# Antibody variants against Euglena longa ribosomal protein uS7c

The target was small ribosomal subunit protein uS7c (rps7) from Euglena longa.

Target sequence: MSTRKLQKRKILPNDSIYNSLLVSQTINKILSKGKKNIARYIFYKSMQNIEKIKNENPLDIFKKAVDNATPSIELRTQKRKKGQISKISIKTKLERRNKIALKFIINSAKKRSEKNIIQKLQGEILDAYNNTGAAVQKKEEIEKSKSPVNNNKKFISKNKKSKNKKQKKRLKRKKNIY

Starting antibody Fv, numbered sequentially along each chain: VH: QITLKESGPTLVKPTQTLTLTCTVSGFSLSSYYVHWIRQPPGKALEWLGVIYYSDNTDYNAAFMSRLTITKDNSKNQVVLTMNNMDPVDTATYYCARDHYDFYGYGMDVWGQGTLVTVSS VL: DIQMTQSPSSLSASVGDRVTITCKASQDISNNVAWYQQKPGKAPKLLIYAASSLQSGVPDRFSGSGYGTDFTFTISSLQPEDIATYFCQQYDIFPYTFGQGTKLEIK

Predicted complex (target, then binder):
Amino acid sequence: MSTRKLQKRKILPNDSIYNSLLVSQTINKILSKGKKNIARYIFYKSMQNIEKIKNENPLDIFKKAVDNATPSIELRTQKRKKGQISKISIKTKLERRNKIALKFIINSAKKRSEKNIIQKLQGEILDAYNNTGAAVQKKEEIEKSKSPVNNNKKFISKNKKSKNKKQKKRLKRKKNIY
Amino acid sequence: QITLKESGPTLVKPTQTLTLTCTVSGFSLSSYYVHWIRQPPGKALEWLGVIYYSDNTDYNAAFMSRLTITKDNSKNQVVLTMNNMDPVDTATYYCARDHYDFYGYGMDVWGQGTLVTVSS
Amino acid sequence: DIQMTQSPSSLSASVGDRVTITCKASQDISNNVAWYQQKPGKAPKLLIYAASSLQSGVPDRFSGSGYGTDFTFTISSLQPEDIATYFCQQYDIFPYTFGQGTKLEIK
């Protein structure tokens, strides 16, 4: 008798310097060509330079940079009958949205004008930390194009009739009930 | 020692605004997420929202229109504001920290909670 | 929203018994489940995260298992201090949601 085993998620080891899964995920995304030692050097040197500039814990700076570049929703392509394509906004789990942020930071860093990839990466991280730069701009573009979250039951529960007059007026205006 | 402590009024009248402060000690708000959760008497816990390492937030959509979470890292404080309180909002309110690092690990330390009664 | 259906709602067992509580998610949440203990008048205490990982400082008589939609929490040998309400929580997709709890009593 054969049984289909559940596929467990593969989790990378935490990085050796910061003991952080976020850092491991970031290092994995820096080089598509595959020399991981070079990717580690690039990332860790960027973090050292950030620490010198800010005189703060560089992991905290990086975490805030990633948060600032993380969209609140994800746009997904929906295939319809006869191959029609539309986009919908959904609120996916945070780790998936964090992956999008890492992609924005790394790809935006590569397009910068600094002399080397270390300076490019540190510059993009510092800009994202300050809630600016190309990665944050890409995050803002996604949020401007968002559709309503498909949540057909929550709207009704927020508008219970026992609420005060102010809440009833806001409901009428939002729903165009009038 | 790692602690979170909720403080604020214990009695609120219907339609009033509730403000609760979570004061943290033993960890930095720049290194952990903080959640707000409530428990109506005899009922299941309800998640209200989270504030991230940054000041970005996510809210439970059921409360989003009247809920705001803010923080001040230098004061070690996270503040919950909930407008237009109703007797059904009577509950014990908790703040809790979350050791999120790209992957969730649950809420590992909770405050003791504060009971808020909404009554005329 | 992901509904977490927990069973049983209450349970009575003797010291030394093996206790099992289940939690079913309304959709696949992989292993993003935590289990909490709440004693009367106290804040919840995290016991298990990632469905099966034991939180630091928690006795190893507590364990968890599951993946996808079906999750199990076990106390291998019930102790008198284990009188509490136990509940599951999913943290896969916002809003985070909790089971209604299982009140555990000693016979």
């Amino acid at each position: 008798m054969s049984t289909r085993k559940l596929q467990k998620r593969k989790i990378l080891p935490n990085d050796s310097i910061y003991n952080s899964l976020l850092v491991s995920q970031t290092i994995n995304k820096i080089l598509s060509k595959g020399k991981k030692n070079i990717a580690r050097y690039i990332f860790y040197k960027s973090m050292q330079n950030i620490e010198k500039i800010k005189n703060e814990n560089p992991l905290d700076i990086f975490k805030k940079a990633v948060d600032n570049a993380t969209p609140s929703i994800e746009l997904r392509t929906q295939k319809r009958k006869k191959g029609q394509i539309s986009k919908i906004s959904i609120k996916t789990k945070l780790e998936r949205r964090n992956k999008i942020a890492l992609k924005f930071i790394i790809n935006s860093a590569k397009k910068r004008s600094e002399k080397n990839i270390i300076q490019k990466l540190q510059g993009e991280i510092l800009d994202a930390y300050n809630n600016t730069g190309a990665a944050v701009q890409k995050k803002e573009e996604i949020e401007k194009s968002k559709s309503p979250v498909n949540n057909n039951k929550k709207f009704i529960s927020k508008n219970k009739k026992s609420k005060n007059k102010k809440q009833k007026k806001r409901l009428k205006r939002k729903k165009n009930i009038y | 020692q790692i602690t979170l402590k909720e403080s604020g009024p214990t009695l609120v009248k219907p339609t009033q605004t509730l403000t609760l402060t979570c004061t943290v000690s033993g960890f930095s708000l720049s290194s952990y997420y903080v959640h707000w959760i409530r428990q109506p008497p005899g009922k299941a816990l309800e998640w209200l929202g989270v504030i991230y390492y940054s000041d970005n937030t996510d809210y439970n959509a059921a409360f989003m229109s009247r809920l705001t979470i803010t923080k001040d890292n230098s004061k070690n404080q996270v503040v919950l504001t909930m407008n237009n309180m109703d007797p059904v909002d009577t509950a014990t309110y908790y703040c809790a920290r979350d050791h999120y690092d790209f992957y969730g690990y649950g809420m590992d330390v909770w405050g003791q909670g504060t009971l808020v009664t909404v009554s005329s | 929203d992901i509904q977490m259906t927990q069973s049983p709602s209450s349970l009575s067992a003797s010291v030394g018994d093996r206790v099992t509580i289940t939690c079913k998610a309304s959709q696949d949440i992989s292993n993003n489940v935590a289990w909490y203990q709440q004693k009367p008048g106290k804040a919840p205490k995290l016991l298990i995260y990632a469905a099966s990982s034991l939180q630091s400082g928690v006795p190893d008589r507590f364990s968890g298992s599951g993946y996808g939609t079906d999750f199990t929490f076990t106390i291998s040998s019930l102790q008198p201090e284990d009188i509490a309400t136990y509940f599951c929580q999913q943290y896969d997709i916002f809003p985070y949601t909790f089971g209604q709890g299982t009140k555990l009593e000693i016979k």

All structures and binding effects here were computed, and only experiments could confirm them.

## VH Ser54→Tyr

The first edit enlarged VH Ser54 in CDR-H2, whose backbone hydrogen-bonded to target Asp67. This design was predicted to bind far more weakly than the start, which remained the current lead. No reliable bound arrangement emerged, but a bulky ring may not fit so close to the target.

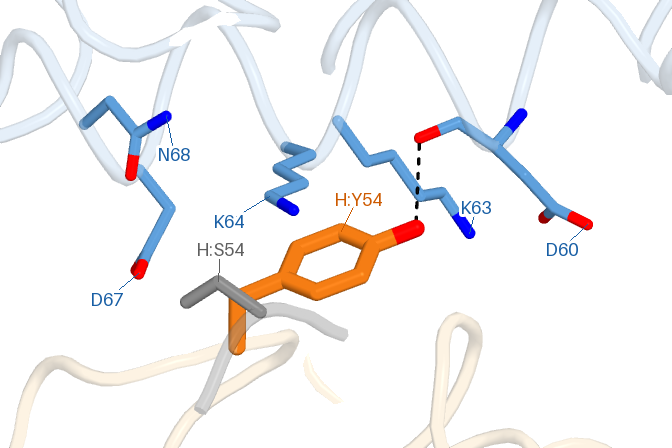
VH Ser54→Tyr, with the old side chain gray, the new one orange, and target residues including Lys64 and Asp67 blue. These views use one predicted model apiece and draw its polar contacts as dashes; the description keeps to bonds found in a majority of the models.

## VH Phe102→Leu

VH Phe102 in CDR-H3 rested against target Leu21, Leu22, Gln25 and Asn98, all in helices. With leucine there, the antibody was far less likely to bind, by the model, and phenylalanine stayed. The new contacts could not be established. Leucine is also hydrophobic, so the ring's shape or reach may have mattered.

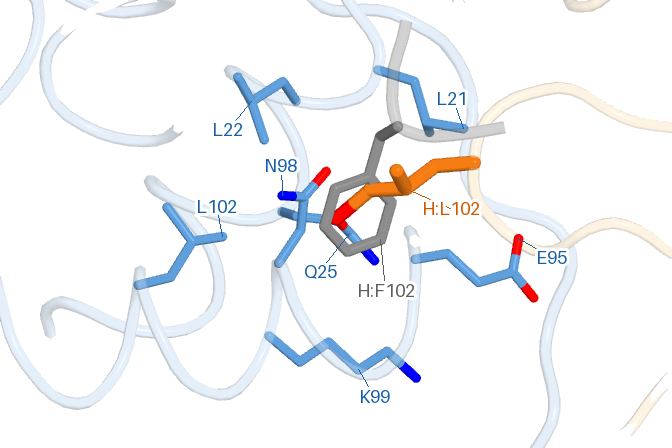
VH Phe102→Leu beside target Leu21, Leu22, Gln25 and Asn98.

## VH His99→Tyr

Tyrosine replaced VH His99, a CDR-H3 residue with no consistent target contact. The design was predicted to bind far more tightly and became the current lead.

The tyrosine only grazed target Asn19 and Lys63, but the antibody shifted. VH Phe102 gained packing against target Glu95, VH Tyr103 against target Leu21, and VL Asp28 against target Leu6, while VH Ser30 lost its hydrogen bond to target Asp60. The benefit was probably indirect, through better seating of the loops.

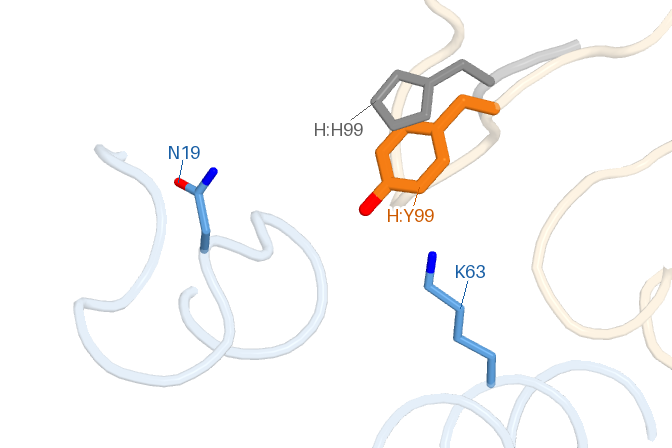
VH His99→Tyr with target Asn19 and Lys63.

## VL Asp28→Ser

VL Asp28 in CDR-L1, now lying against target Leu6, was changed to serine. By the model, this design was far less likely to bind than the current lead, and it was dropped. Its placement on the target was uncertain, and one packing contact hardly explained so large an effect.

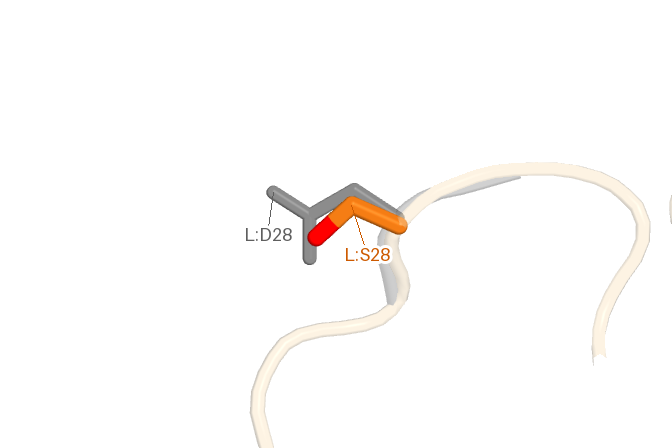
VL Asp28→Ser, with the old binder overlaid on the new pose and no target residue near enough to draw.

## VH Tyr33→His

VH Tyr33 in CDR-H1 hydrogen-bonded to target Asp67 and packed against both it and target Leu94. The histidine design was predicted to bind far more weakly, so tyrosine was retained. No dependable complex was obtained. The shorter side chain may have been unable to supply both the hydrogen bond and the packing.

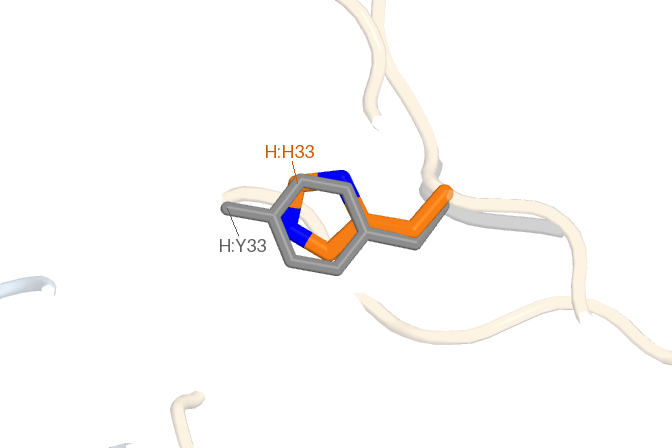
VH Tyr33→His, with the old binder superimposed on the new pose and no target residue within drawing range.

## VH Phe102→His and VL Ile93→Gln

In the current lead, VH Phe102 touched target Leu21, Leu22, Gln25, Glu95, Asn98 and Lys99, while VL Ile93 in CDR-L3 touched target Thr92 and Lys93. Replacing both left the antibody about as likely to bind, by the model, and neither edit was kept.

Histidine preserved all of phenylalanine's contacts, suggesting that another flat ring could suit this site. Glutamine retained only target Lys93. Elsewhere, gains such as VL Phe94 against target Leu94 came with losses such as VL Asp28 against target Leu6. The two edits' effects could not be separated.

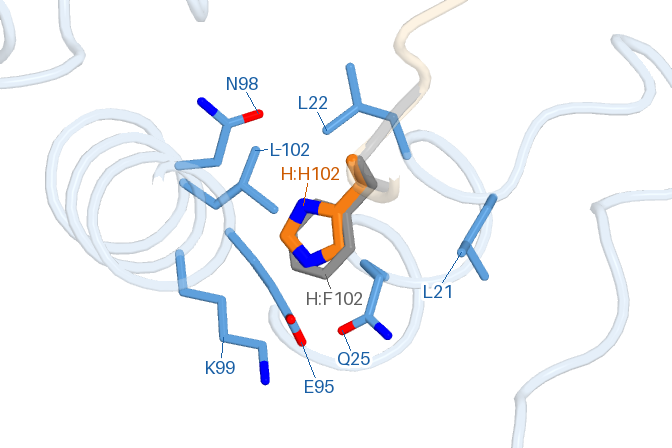
VH Phe102→His among target Leu21, Leu22, Gln25, Glu95, Asn98 and Lys99.

## VH Ser31→Tyr and VL Asn32→Phe

Aromatic residues replaced VH Ser31 in CDR-H1 and VL Asn32 in CDR-L1, which hydrogen-bonded to target Asp60 and Arg9, respectively. The design was predicted to bind more weakly and was set aside.

VH Tyr31 kept the hydrogen bond and added packing, while VL Phe32 merely brushed target Glu95. That glutamate lost its contact with VH Phe102 and lay near VL Asp92, where like charges may have repelled.

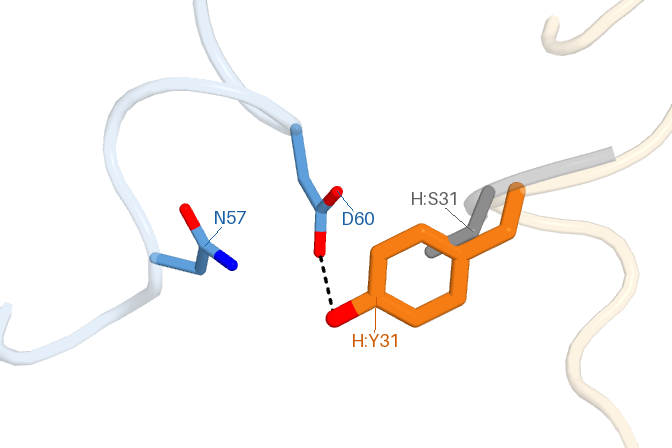
VH Ser31→Tyr with target Asn57 and Asp60.

## VL Asn32→Phe

This design changed only VL Asn32, the hydrogen-bond partner of target Arg9. It was predicted to bind more tightly and became the current lead.

The ring lay against target Arg9, plausibly because aromatic faces pair well with arginine. VL Asp92 and Phe94 gained packing against target Lys93 and Leu94, respectively, although VL Asp28 lost target Leu6. The comparison implicated VH Ser31→Tyr in the preceding setback.

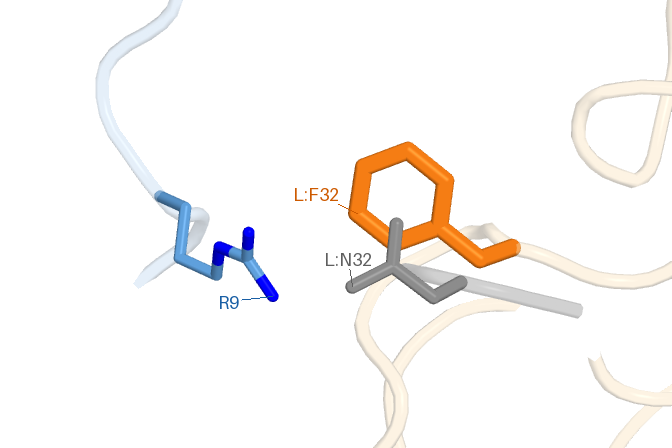
VL Asn32→Phe beside target Arg9.

## VH Phe102→Ile

Isoleucine replaced the VH Phe102 ring, which bridged the target patches around Leu21 and Asn98. By the model, the design was probably less likely to bind, and the current lead stood.

Isoleucine held target Leu21, Leu22, Gln25 and Glu95 but missed Asn98 and Lys99, consistent with its shorter reach. Gains elsewhere, including a hydrogen bond from VH Tyr103 to target Glu95, apparently did not compensate.

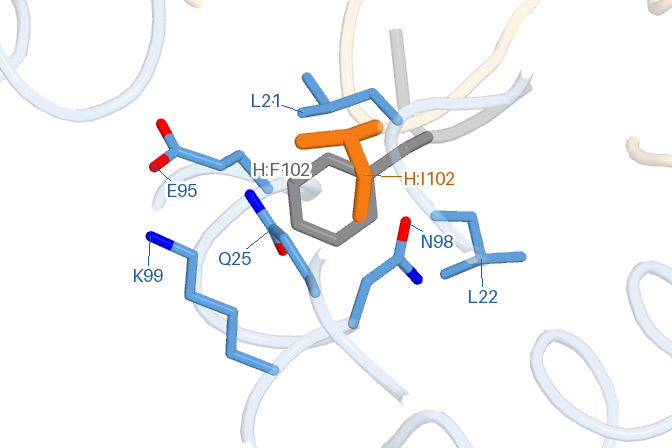
VH Phe102→Ile with target Leu21, Leu22, Gln25, Glu95, Asn98 and Lys99.

## VH Tyr103→Gln

VH Tyr103 in CDR-H3 hydrogen-bonded to target Arg9 and leaned on target Leu21 and Glu95. With glutamine, the antibody was predicted to bind about as tightly, and the edit was not adopted.

Glutamine kept the first two contacts but lost the third, while VH Tyr100 gained a hydrogen bond to target Asn98. The large ring therefore seemed dispensable.

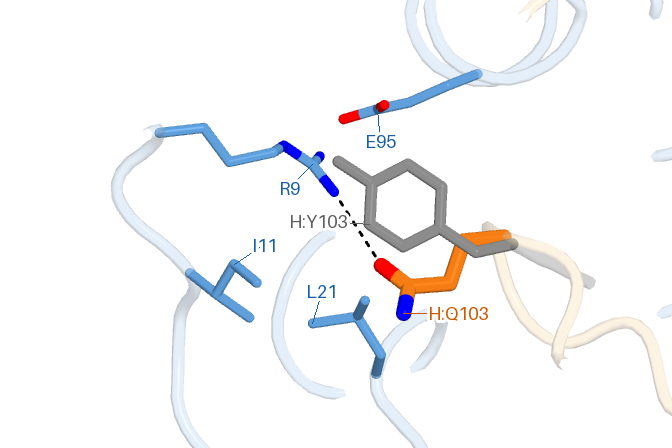
VH Tyr103→Gln near target Arg9, Ile11, Leu21 and Glu95.

## VH Tyr103→His

The same tyrosine, still contacting target Arg9, Leu21 and Glu95, was next changed to histidine. This design was more likely to bind, by the model, and took over as the current lead.

Histidine made only a glancing contact with target Leu21, and VH Asp101 lost its packing against that residue. The contacts did not explain the improvement.

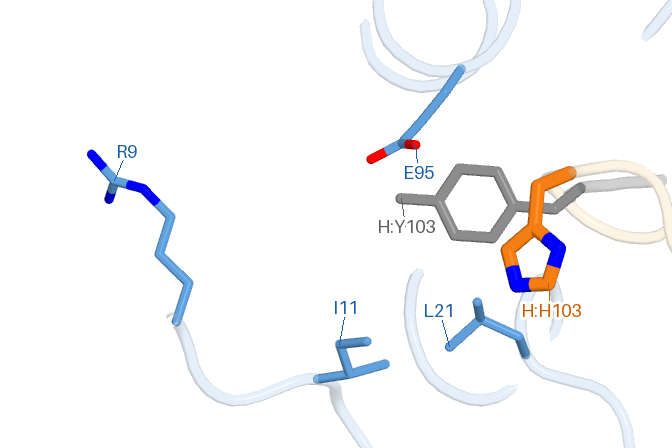
VH Tyr103→His near target Arg9, Ile11, Leu21 and Glu95.

## VH Asn56→Tyr and VH Tyr100→Leu

VH Asn56 in CDR-H2 hydrogen-bonded to the backbone of target Asp67. VH Tyr100 in CDR-H3 touched target Leu94 and hydrogen-bonded through its own backbone to target Lys63. Editing both gave a design predicted to bind more weakly, which was not kept.

The antibody moved, with VH Tyr56 reaching target Asn68, Asn131, Lys139, Arg173 and Tyr178. VH Leu100 scarcely met the old partners, and VH Tyr33 and Tyr52 both lost target Leu94. Losing the aromatic cover on that leucine may have outweighed the gains, though neither edit could be blamed alone.

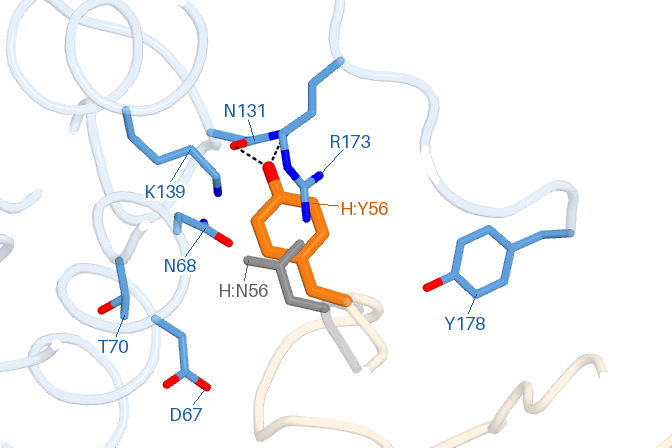
VH Asn56→Tyr with target Asp67, Asn68, Asn131, Lys139, Arg173 and Tyr178.

## VH Phe102→Thr

VH Phe102, still spanning the patches around target Leu21 and Asn98, became a small, polar threonine. The antibody was predicted to bind far more weakly, leaving the current lead unchanged.

Threonine touched target Leu21, Leu22 and Gln25, and its backbone hydrogen-bonded to target Asn98, but packing against target Glu95, Asn98 and Lys99 disappeared. The pose shifted, and VH Ser31 lost its hydrogen bond to target Asp60. Threonine was probably too small to fill the site.

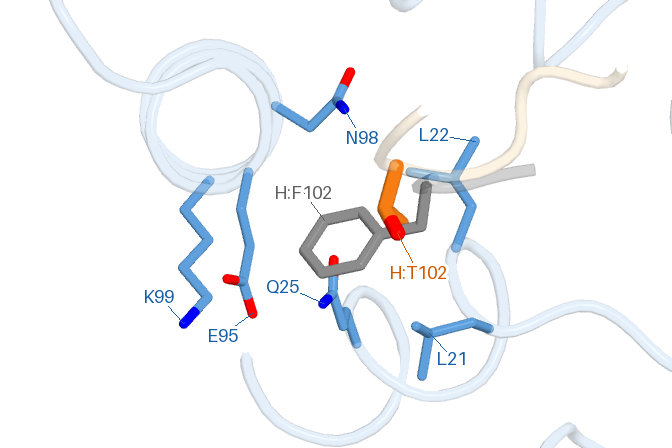
VH Phe102→Thr among target Leu21, Leu22, Gln25, Glu95, Asn98 and Lys99.

## VH Tyr33→His and VH Asp58→Glu

These edits replaced VH Tyr33, which engaged target Asp67 and Leu94, and lengthened VH Asp58 in CDR-H2, which formed salt bridges with target Lys91 and Arg97. By the model, the design was far less likely to bind, and it was discarded.

It could not be placed reliably on the target. VH Tyr33→His had already been damaging alone, so the glutamate's effect remained unknown.

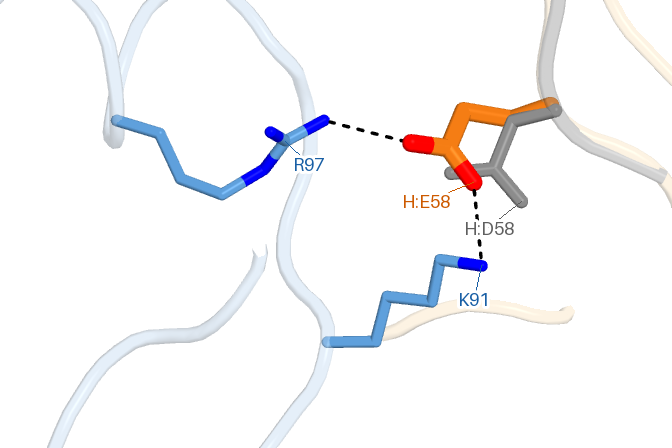
VH Asp58→Glu with target Lys91 and Arg97, the old binder overlaid on the new pose.

## VH His99→Tyr, VH Tyr103→His and VL Asn32→Phe together

The best design carried these three edits and was predicted to bind far more tightly than the start, with a confidently modelled interface.

Final sequences: VH: QITLKESGPTLVKPTQTLTLTCTVSGFSLSSYYVHWIRQPPGKALEWLGVIYYSDNTDYNAAFMSRLTITKDNSKNQVVLTMNNMDPVDTATYYCARDYYDFHGYGMDVWGQGTLVTVSS VL: DIQMTQSPSSLSASVGDRVTITCKASQDISNFVAWYQQKPGKAPKLLIYAASSLQSGVPDRFSGSGYGTDFTFTISSLQPEDIATYFCQQYDIFPYTFGQGTKLEIK

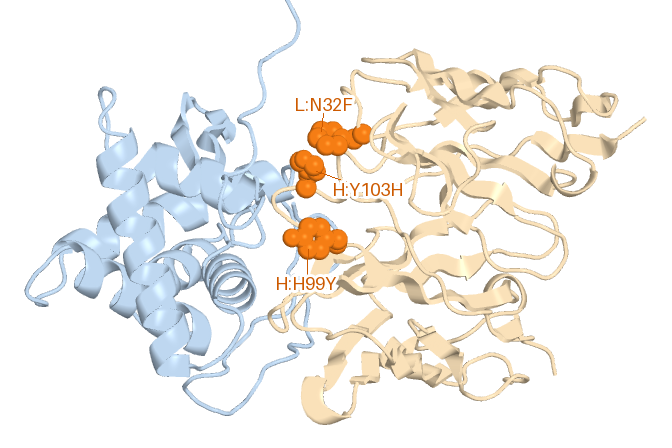
The final complex, with the target pale blue, the binder pale orange, and side chains differing from the start as orange spheres.

The predictions favored aromatic packing bordered by polar contacts. VH position 102 was best served by a flat ring between target Leu21, Leu22 and Gln25 on one side and Glu95, Asn98 and Lys99 on the other. VH Tyr33, Tyr52 and Tyr100, with VL Phe94, covered target Leu94, while VH Tyr33, Tyr53 and Asn56 hydrogen-bonded to target Asp67.

Acidic side chains met the target's positive charges: VH Asp58 paired with Lys91 and Arg97, VH Asp101 with Lys63, and VL Asp92 with Lys93, although none was tested alone.

The model also preferred tyrosine at VH 99, which ultimately hydrogen-bonded to target Lys63. It favored histidine at VH 103 and phenylalanine at VL 32, though neither held a steady contact in the final complex. It disfavored non-aromatic replacements for VH Phe102, histidine at VH 33, tyrosine in place of VH Ser31 or Ser54, serine at VL 28, and the pairing of VH Asn56→Tyr with VH Tyr100→Leu.